Fitting a nanobody to a ProQ/FINO family protein

The surface this nanobody covers is mostly helix, with a little loop alongside, and it mixes oily side chains with charges of both signs. It belongs to a ProQ/FINO family protein from Thiothrix, and the sequence here may be just one domain of that protein.

Target: MNGFNVWLNFQPLALGIDKDLFKLVNDEQFPGGSKKVVQKVLKMHTRHGRYLAALVQGGERYQLEGVINGVVSEPERLWAAEKIKARQ

Starting nanobody: QVQLQESGGGLVQAGGSLRLSCAASGSISSYEFMTWYRQAPGKQREWVATMNYFGTTGYASSVEGRFTLSRDNAKNTVYLQMNSLKPEDTAVYYCNLVDSYGSYWGQGTQVTVSS

In silico complex, binder last:
């Protein structure tokens, strides 16, 4: 995760990214714990103010390696805007 | 493929309550977003509320404080609890699910709020 510019720059992530992260974490030593870790890490990352701001801007969604896969939809932008407002 | 079935609409007096359901064939815990829209006659479809994969909810200002999203993963169902209903809430309500493969819509359920 730390080696991916999409992640480090809080760019909108492709839908289904949890499965890709699951593979990265689960390929080594922590099969039972890796699911909970991935979910917690994603929840924390996608609640970050920079990520919410990126959703509000809209645009492309990215796989970890930078491949475009999808677009940010209107309800996602509206949801993110509401979450930003609620933090103020 | 995902099939969505809305239910729970009907006629209710102003100030009343309804609970809408959106049941999915498949697991909604794998979906990224679940959204309710509504459309009144002669008007454009309006965003009402969205729940993300982790269950975090957001609401349009016109319904905030009155409407509540919840989810029952065991039943693959999302609920919209609508309280303190007003005549301006009258519309066909649509549920929309988004996952990594696409966007899915239900057929809509009519909500009519009389004054």
């Amino acid at each position: 995760m730390n080696g991916f510019n999409v992640w480090l720059n809080f760019q909108p992530l492709a839908l289904g990214i949890d499965k890709d992260l699951f593979k990265l974490v689960n390929d080594e030593q922590f099969p039972g714990g890796s699911k909970k870790v991935v979910q917690k890490v994603l929840k924390m990352h996608t609640r970050h103010g920079r990520y919410l701001a990126a959703l509000v801007q809209g645009g492309e969604r990215y796989q970890l390696e930078g491949v475009i896969n999808g677009v940010v939809s209107e309800p996602e932008r509206l949801w993110a805007a509401e979450k930003i407002k609620a933090r103020q | 493929q995902v099939q969505l079935q809305e239910s729970g609409g009907g006629l209710v007096q102003a100030g009343g309550s309804l609970r809408l359901s959106c049941a999915a064939s498949g697991s909604i815990s794998s979906y990224e977003f679940m959204t309710w829209y509504r459309q009144a006659p002669g008007k454009q479809r309006e965003w009402v509320a969205t729940m993300n994969y982790f269950g975090t909810t957001g609401y349009a200002s016109s319904v905030e404080g009155r409407f509540t999203l919840s989810r029952d993963n065991a039943k693959n169902t999302v609920y919209l609890q609508m309280n303190s209903l007003k005549p301006e809430d009258t519309a066909v309500y649509y549920c929309n699910l988004v996952d990594s493969y696409g966007s899915y819509w239900g057929q809509g359920t009519q909500v009519t709020v009389s004054s």

Every structure and every shift in binding below is a computer prediction, and nothing has been measured. Residues are numbered sequentially along each chain, without an antibody numbering scheme.

At the start, the binder's CDR1 loop touches target L15, P75, E76 and W79, while CDR2 reaches from target Q39, L42 and K43 across to W79 and K83. Each round makes a change or two to the binder and compares the result with the baseline, the best design up to that point.

Q: Does F33->W favour or disfavour binding to the target?

A: It is predicted to favour binding. Binder F33, in CDR1, rests against target E76 and W79. Tryptophan keeps both contacts and adds a hydrogen bond to E76. The larger ring and its NH, a donor that phenylalanine lacks, probably suit a spot where an aromatic and an acid sit together. W33 joins the baseline.

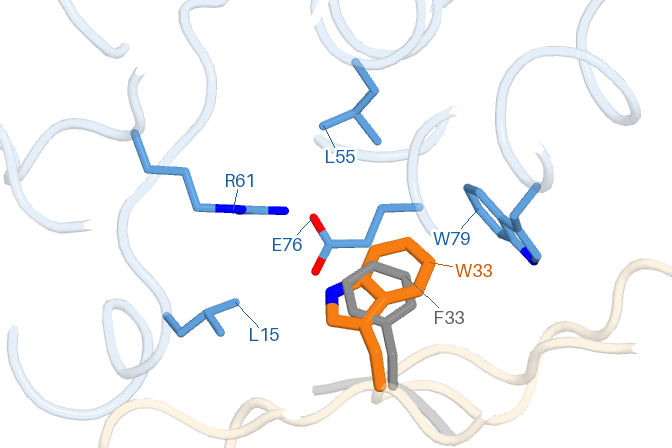
F33->W near target L15, E76 and W79, with the old side chain in gray, the new one in orange and target residues in blue. Throughout, dashed lines are the polar contacts of just the one model drawn; only those that persist from model to model count as bonds in the text.

Q: How would you characterise the impact of N52->D with F54->Y on the bound state?

A: The modelled bound state is destabilised. In CDR2, D52 stays against target W79 and gains a salt bridge to R47, which binder T56 now also touches and hydrogen bonds to. But where F54 lies against target Q39, L42 and K43, tyrosine keeps only the last two. The lost packing may outweigh the gains, though the two changes cannot be separated here. The baseline stands.

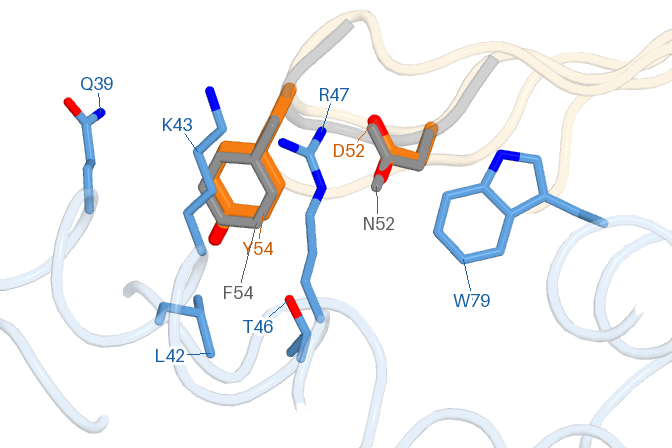
N52->D and F54->Y with target Q39, L42, K43, R47 and W79.

Q: What is the binding consequence of Y31->N with F54->S?

A: Decline, and a large one in the prediction. Binder Y31, in CDR1, only grazes target D18, whereas F54 covers Q39, L42 and K43. The variant has no reliable pose, so its contacts are unknown. Trading the F54 ring for a small polar group is the likelier cause, and neither change is kept.

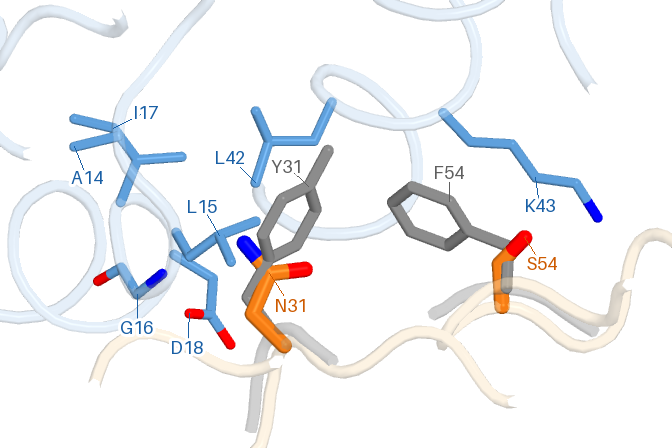
Y31->N and F54->S with target L15, D18, L42 and K43.

Q: Is E32->Y with N52->D predicted to give tighter binding, and so worth synthesizing?

A: Yes, likely worth it, as predicted binding improves. Binder E32, in CDR1, has no consistent contact in the baseline. Tyrosine lies across target L15, G16 and D18 and hydrogen bonds to D18 and K19, while D52 touches W79 just as N52 does. The new contacts point to Y32, which also removes an acid from the neighbourhood of D18, but it is not tested alone. Both changes enter the baseline.

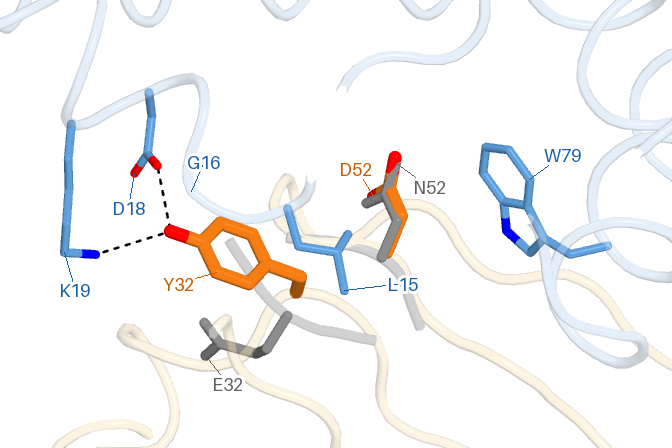
E32->Y and N52->D with target L15, G16, D18, K19 and W79.

Q: What would you expect F54->Y with G58->S to do to the strength of binding, if anything?

A: Probably weaken it a great deal, as the model cannot settle on a pose. In the baseline, F54 sits on target Q39, L42 and K43, and G58, also in CDR2, brushes W79, E82 and K83. Even serine may crowd that second spot, but either change could be responsible. Both are dropped.

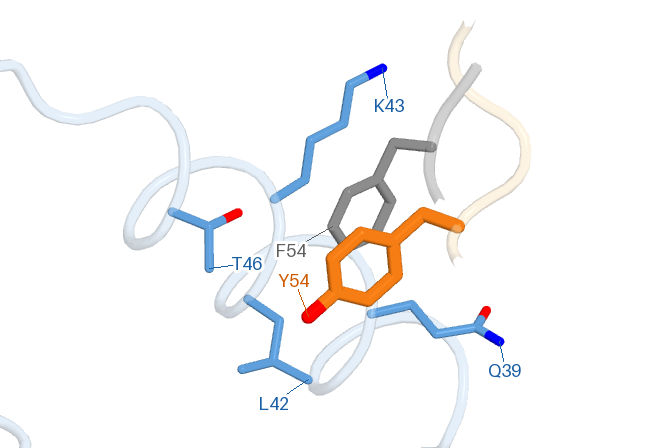
F54->Y, one of this round's changes, with target Q39, L42, K43 and T46.

Q: True or false: G58->K would boost the binder's predicted affinity for the target.

A: False; predicted affinity falls sharply, and no dependable pose remains. Lysine might look like a partner for target E82, but this change comes alone, so the loss belongs to position 58. Glycine probably lets the binder lie close to the helix carrying W79, E82 and K83, with little room for a side chain. G58 stays.

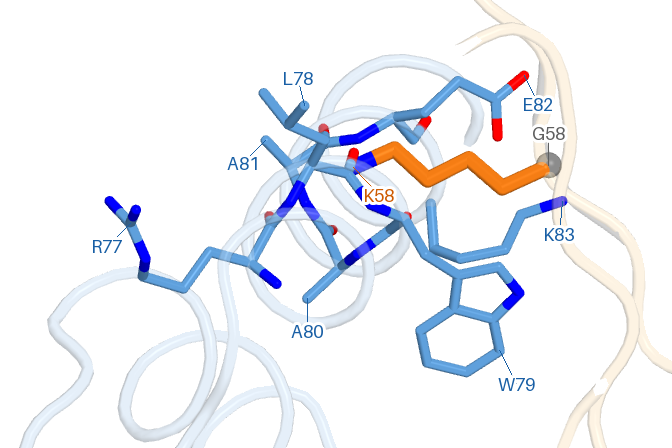
G58->K laid onto the baseline pose, with target W79, E82 and K83.

Q: Does Y53->P with G58->R favour or disfavour binding?

A: It strongly disfavours predicted binding, leaving the pose uncertain. Binder Y53, in CDR2, hydrogen bonds to target D18 and Q39. Proline can make neither side-chain bond and restricts the backbone, while arginine puts another long side chain where glycine skims W79, E82 and K83. Either could explain the result, and the baseline holds.

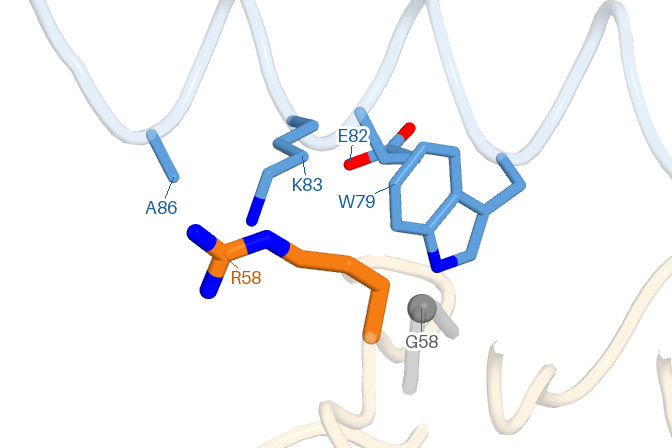
G58->R, one of this round's changes, with target W79, E82 and K83.

Q: What impact does W33->Y have on the bound state?

A: The computed bound state is greatly destabilised. Tyrosine keeps the contacts with target E76 and W79 and adds L15, but binder Y32 loses its packing on L15 and G16 and its hydrogen bond to D18. Binder S30 bonds to D18 instead, and Y31 moves against L15. This suggests that tryptophan helps hold CDR1 in register as well as touching the target. W33 remains.

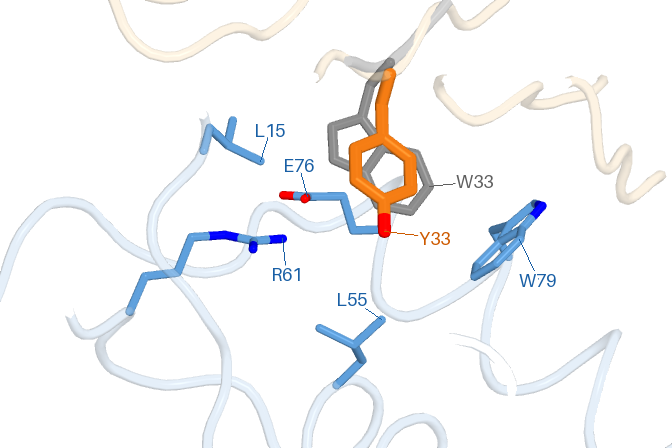
W33->Y with target L15, R61, E76 and W79.

Q: Can you sum up the binding consequence of F54->I with T56->V?

A: Decline, predicted to be steep. Isoleucine retains only target K43 from the three residues under F54. Valine at 56, also in CDR2, preserves threonine's packing and backbone hydrogen bond with W79. Over in CDR1, Y32 lets go of L15, G16 and its D18 bond, while Y31 comes against D18. A branched side chain may be a poor substitute for a flat ring at 54, though V56 could contribute. Neither is kept.

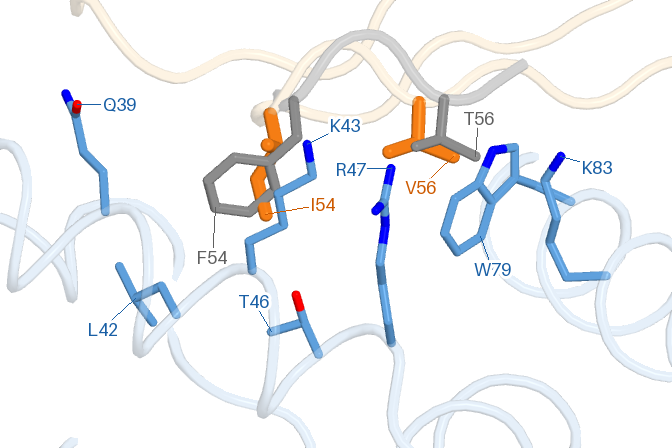
F54->I and T56->V with target Q39, L42, K43, R47 and W79.

Q: Is G58->F expected to bind more tightly, and therefore worth making?

A: No, it is expected to bind far worse, and no trustworthy pose emerges. An uncharged ring beside target W79, E82 and K83 fares as badly as lysine does, which suggests that size matters more than charge here. The baseline keeps its glycine.

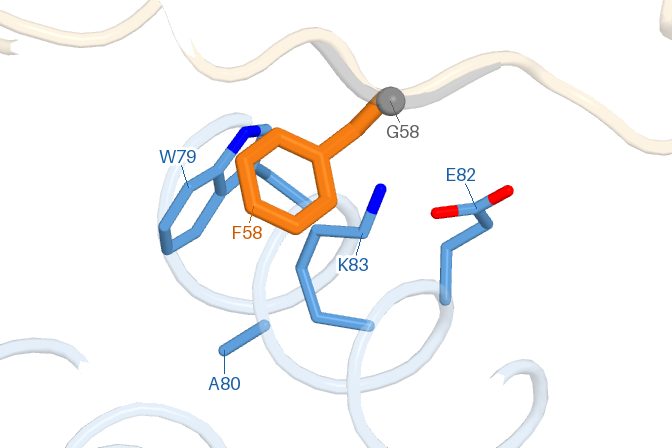
G58->F laid onto the baseline pose, with target W79, E82 and K83.

Q: What would you expect D52->F with F54->W to do to binding strength?

A: Probably weaken it severely; the model finds no convincing placement. Binder D52 sits against target W79, and F54 against Q39, L42 and K43. Enlarging both may overfill the space between CDR2 and the target's helices, but without a pose that is only an inference. Both changes are discarded.

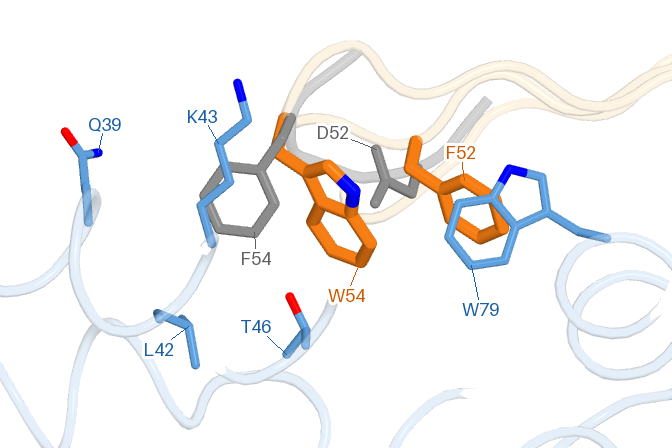
D52->F and F54->W laid onto the baseline pose, with target Q39, L42, K43 and W79.

Q: True or false: Y53->D with D99->K would raise the computed affinity.

A: False; modelled affinity drops a long way, with no clear pose. Aspartate replaces the tyrosine that bonds to target D18 and Q39, and could be repelled by D18. The other change reverses a charge in CDR3, where binder D99 only just reaches target L15. Their separate effects are unknown, and the baseline is unchanged.

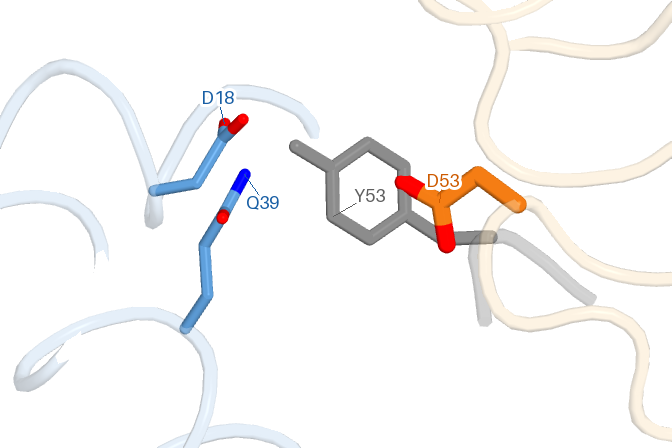
Y53->D, one of this round's changes, laid onto the baseline pose with target D18 and Q39.

Q: Would you say F54->Y with T56->D favours or disfavours binding?

A: The pair favours binding in the model. Y54 gives up target L42 but stays on K43 and hydrogen bonds to both the side chain and backbone of Q39. D56 keeps the backbone bond to W79 and trades packing there for packing and a salt bridge with R47. Elsewhere, binder W33 gains L15, and Y53 settles against Q39 while losing its D18 bond.

Y54 also appears in two rounds that lose ground, so its value seems to depend on its neighbours. An acid anchored on R47 may help position it, though neither change is isolated. Both join the baseline, in which D52 also forms a salt bridge with R47.

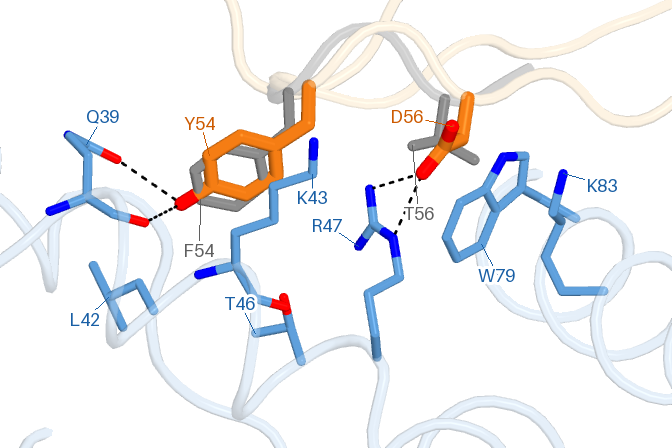
F54->Y and T56->D with target Q39, K43, R47 and W79.

Q: How would you describe the effect of T35->V with S100->M on the bound state?

A: The bound state is predicted to be much less stable. Valine, in CDR1, firms up threonine's faint contact with target P75. Methionine, in CDR3, extends serine's contact with L15 to G16 and K19. Binder Y31 gains L15 and W33 bonds to E76, but Y32 loses L15, G16 and its D18 bond. M100 may be competing with Y32 for the same loop, although V35 could also shift CDR1. The baseline stays.

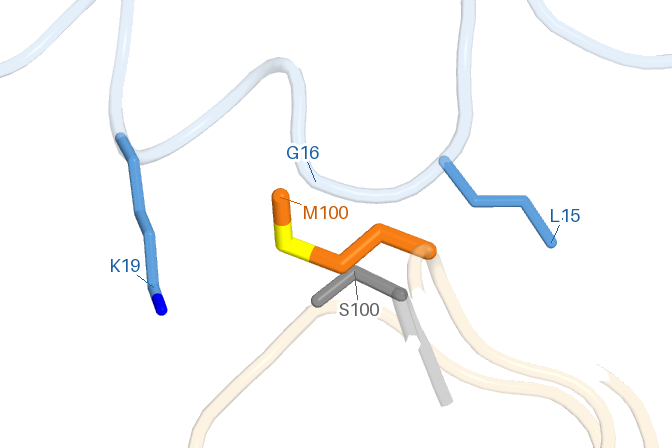
S100->M, one of this round's changes, with target L15, G16 and K19.

Q: What does T35->F with D52->I do to binding?

A: Decline, and the computed drop is large. F35 reaches target P75 and E76, while I52 keeps W79 but cannot make the salt bridge to R47. Y32 again loses L15, G16 and its D18 bond, as binder S29 bonds to D18 and Y31 meets L15 and I17. The missing charge and the rearranged loop are both plausible causes. Neither change is carried forward.

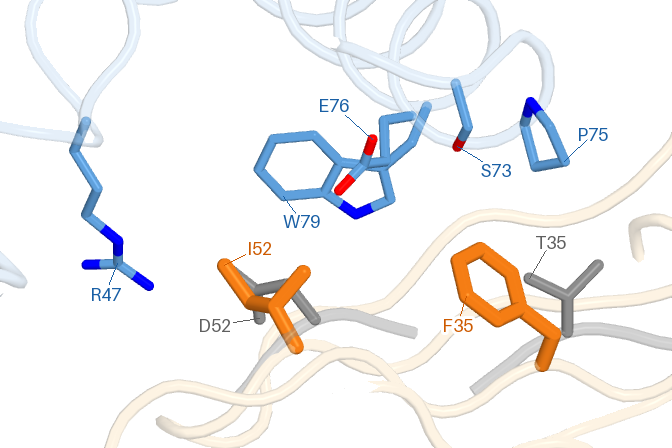
T35->F and D52->I with target R47, P75, E76 and W79.

Q: Going by predicted binding strength, is W33->Y with T35->M worth synthesizing?

A: No, it is predicted to bind far worse. Methionine presses on target P75, which threonine hardly reaches, but Y33 keeps only E76, giving up tryptophan's contacts with L15 and W79. Y33 also fares badly alone on an earlier baseline, making it the likelier cause. The baseline holds.

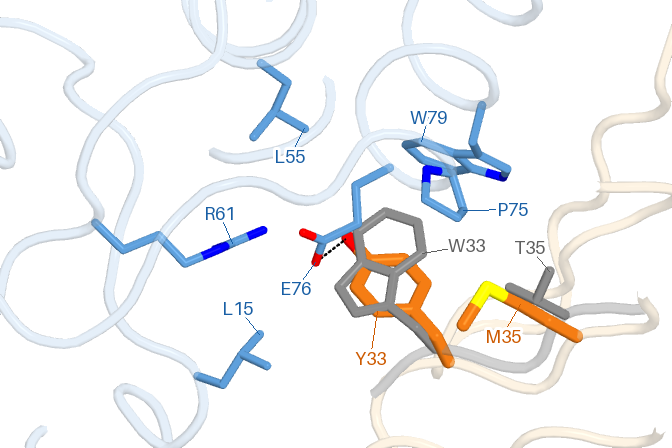
W33->Y and T35->M with target L15, P75, E76 and W79.

Q: What, if anything, would you expect T57->N to do to the strength of binding?

A: Probably nothing; the prediction is about level. This CDR2 residue hydrogen bonds to target K83 through its backbone, which asparagine does just as threonine does, so the side chain seems to matter little in this swap. The baseline keeps T57.

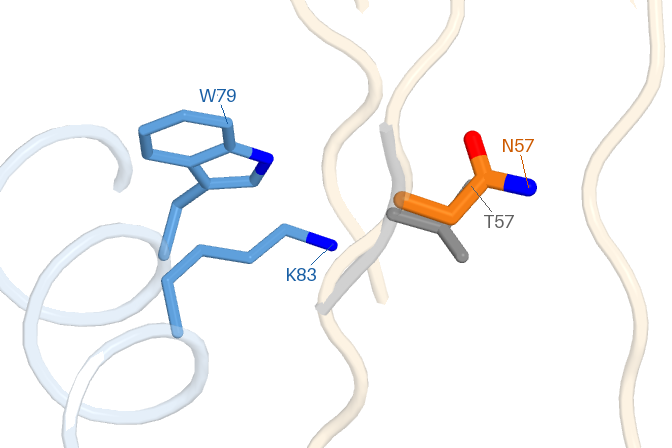
T57->N with target W79 and K83.

The best design overall carries E32->Y, F33->W, N52->D, F54->Y and T56->D. It is predicted to bind far better than the starting nanobody, with a confidently modelled interface.

Final nanobody: QVQLQESGGGLVQAGGSLRLSCAASGSISSYYWMTWYRQAPGKQREWVATMDYYGDTGYASSVEGRFTLSRDNAKNTVYLQMNSLKPEDTAVYYCNLVDSYGSYWGQGTQVTVSS

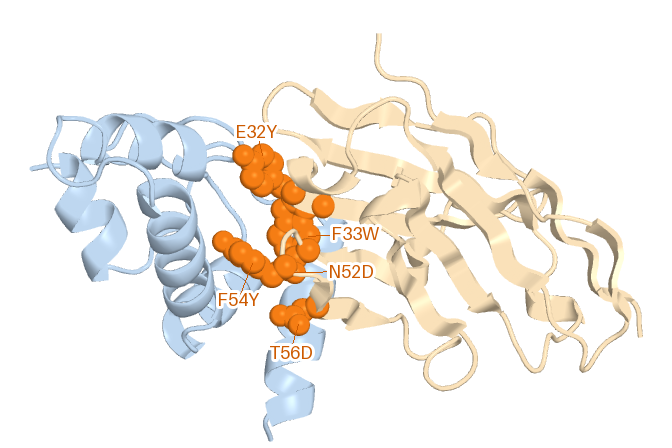
The whole final complex, with the target in pale blue, the binder in pale orange and side chains that differ from the start as orange spheres.

So what does this target want? The predictions favour a binder built around target W79, with W33, W47, T50 and D52 against it and framework residues Y37 and W47 covering nearby P75. In CDR1, they prefer tryptophan at 33 over phenylalanine or tyrosine, and a tyrosine at 32 that lies on target L15 and G16 and bonds to D18. In CDR2, they favour acids at 52 and 56 facing R47, tyrosine at 53 beside Q39, and a single aromatic ring at 54 on K43, with tyrosine there preferred when paired with D56. Backbone bonds from 56 and 57 to W79 and K83 complete the site.

The predictions argue against a side chain at 58 and against changes that pull Y32 off its loop, even when they add contacts elsewhere. Greasier residues at 35 or 100 also appear only in weaker predicted binders, though always alongside a second change. One possible weak spot remains untested: binder E64 still sits near the like charge of target E82.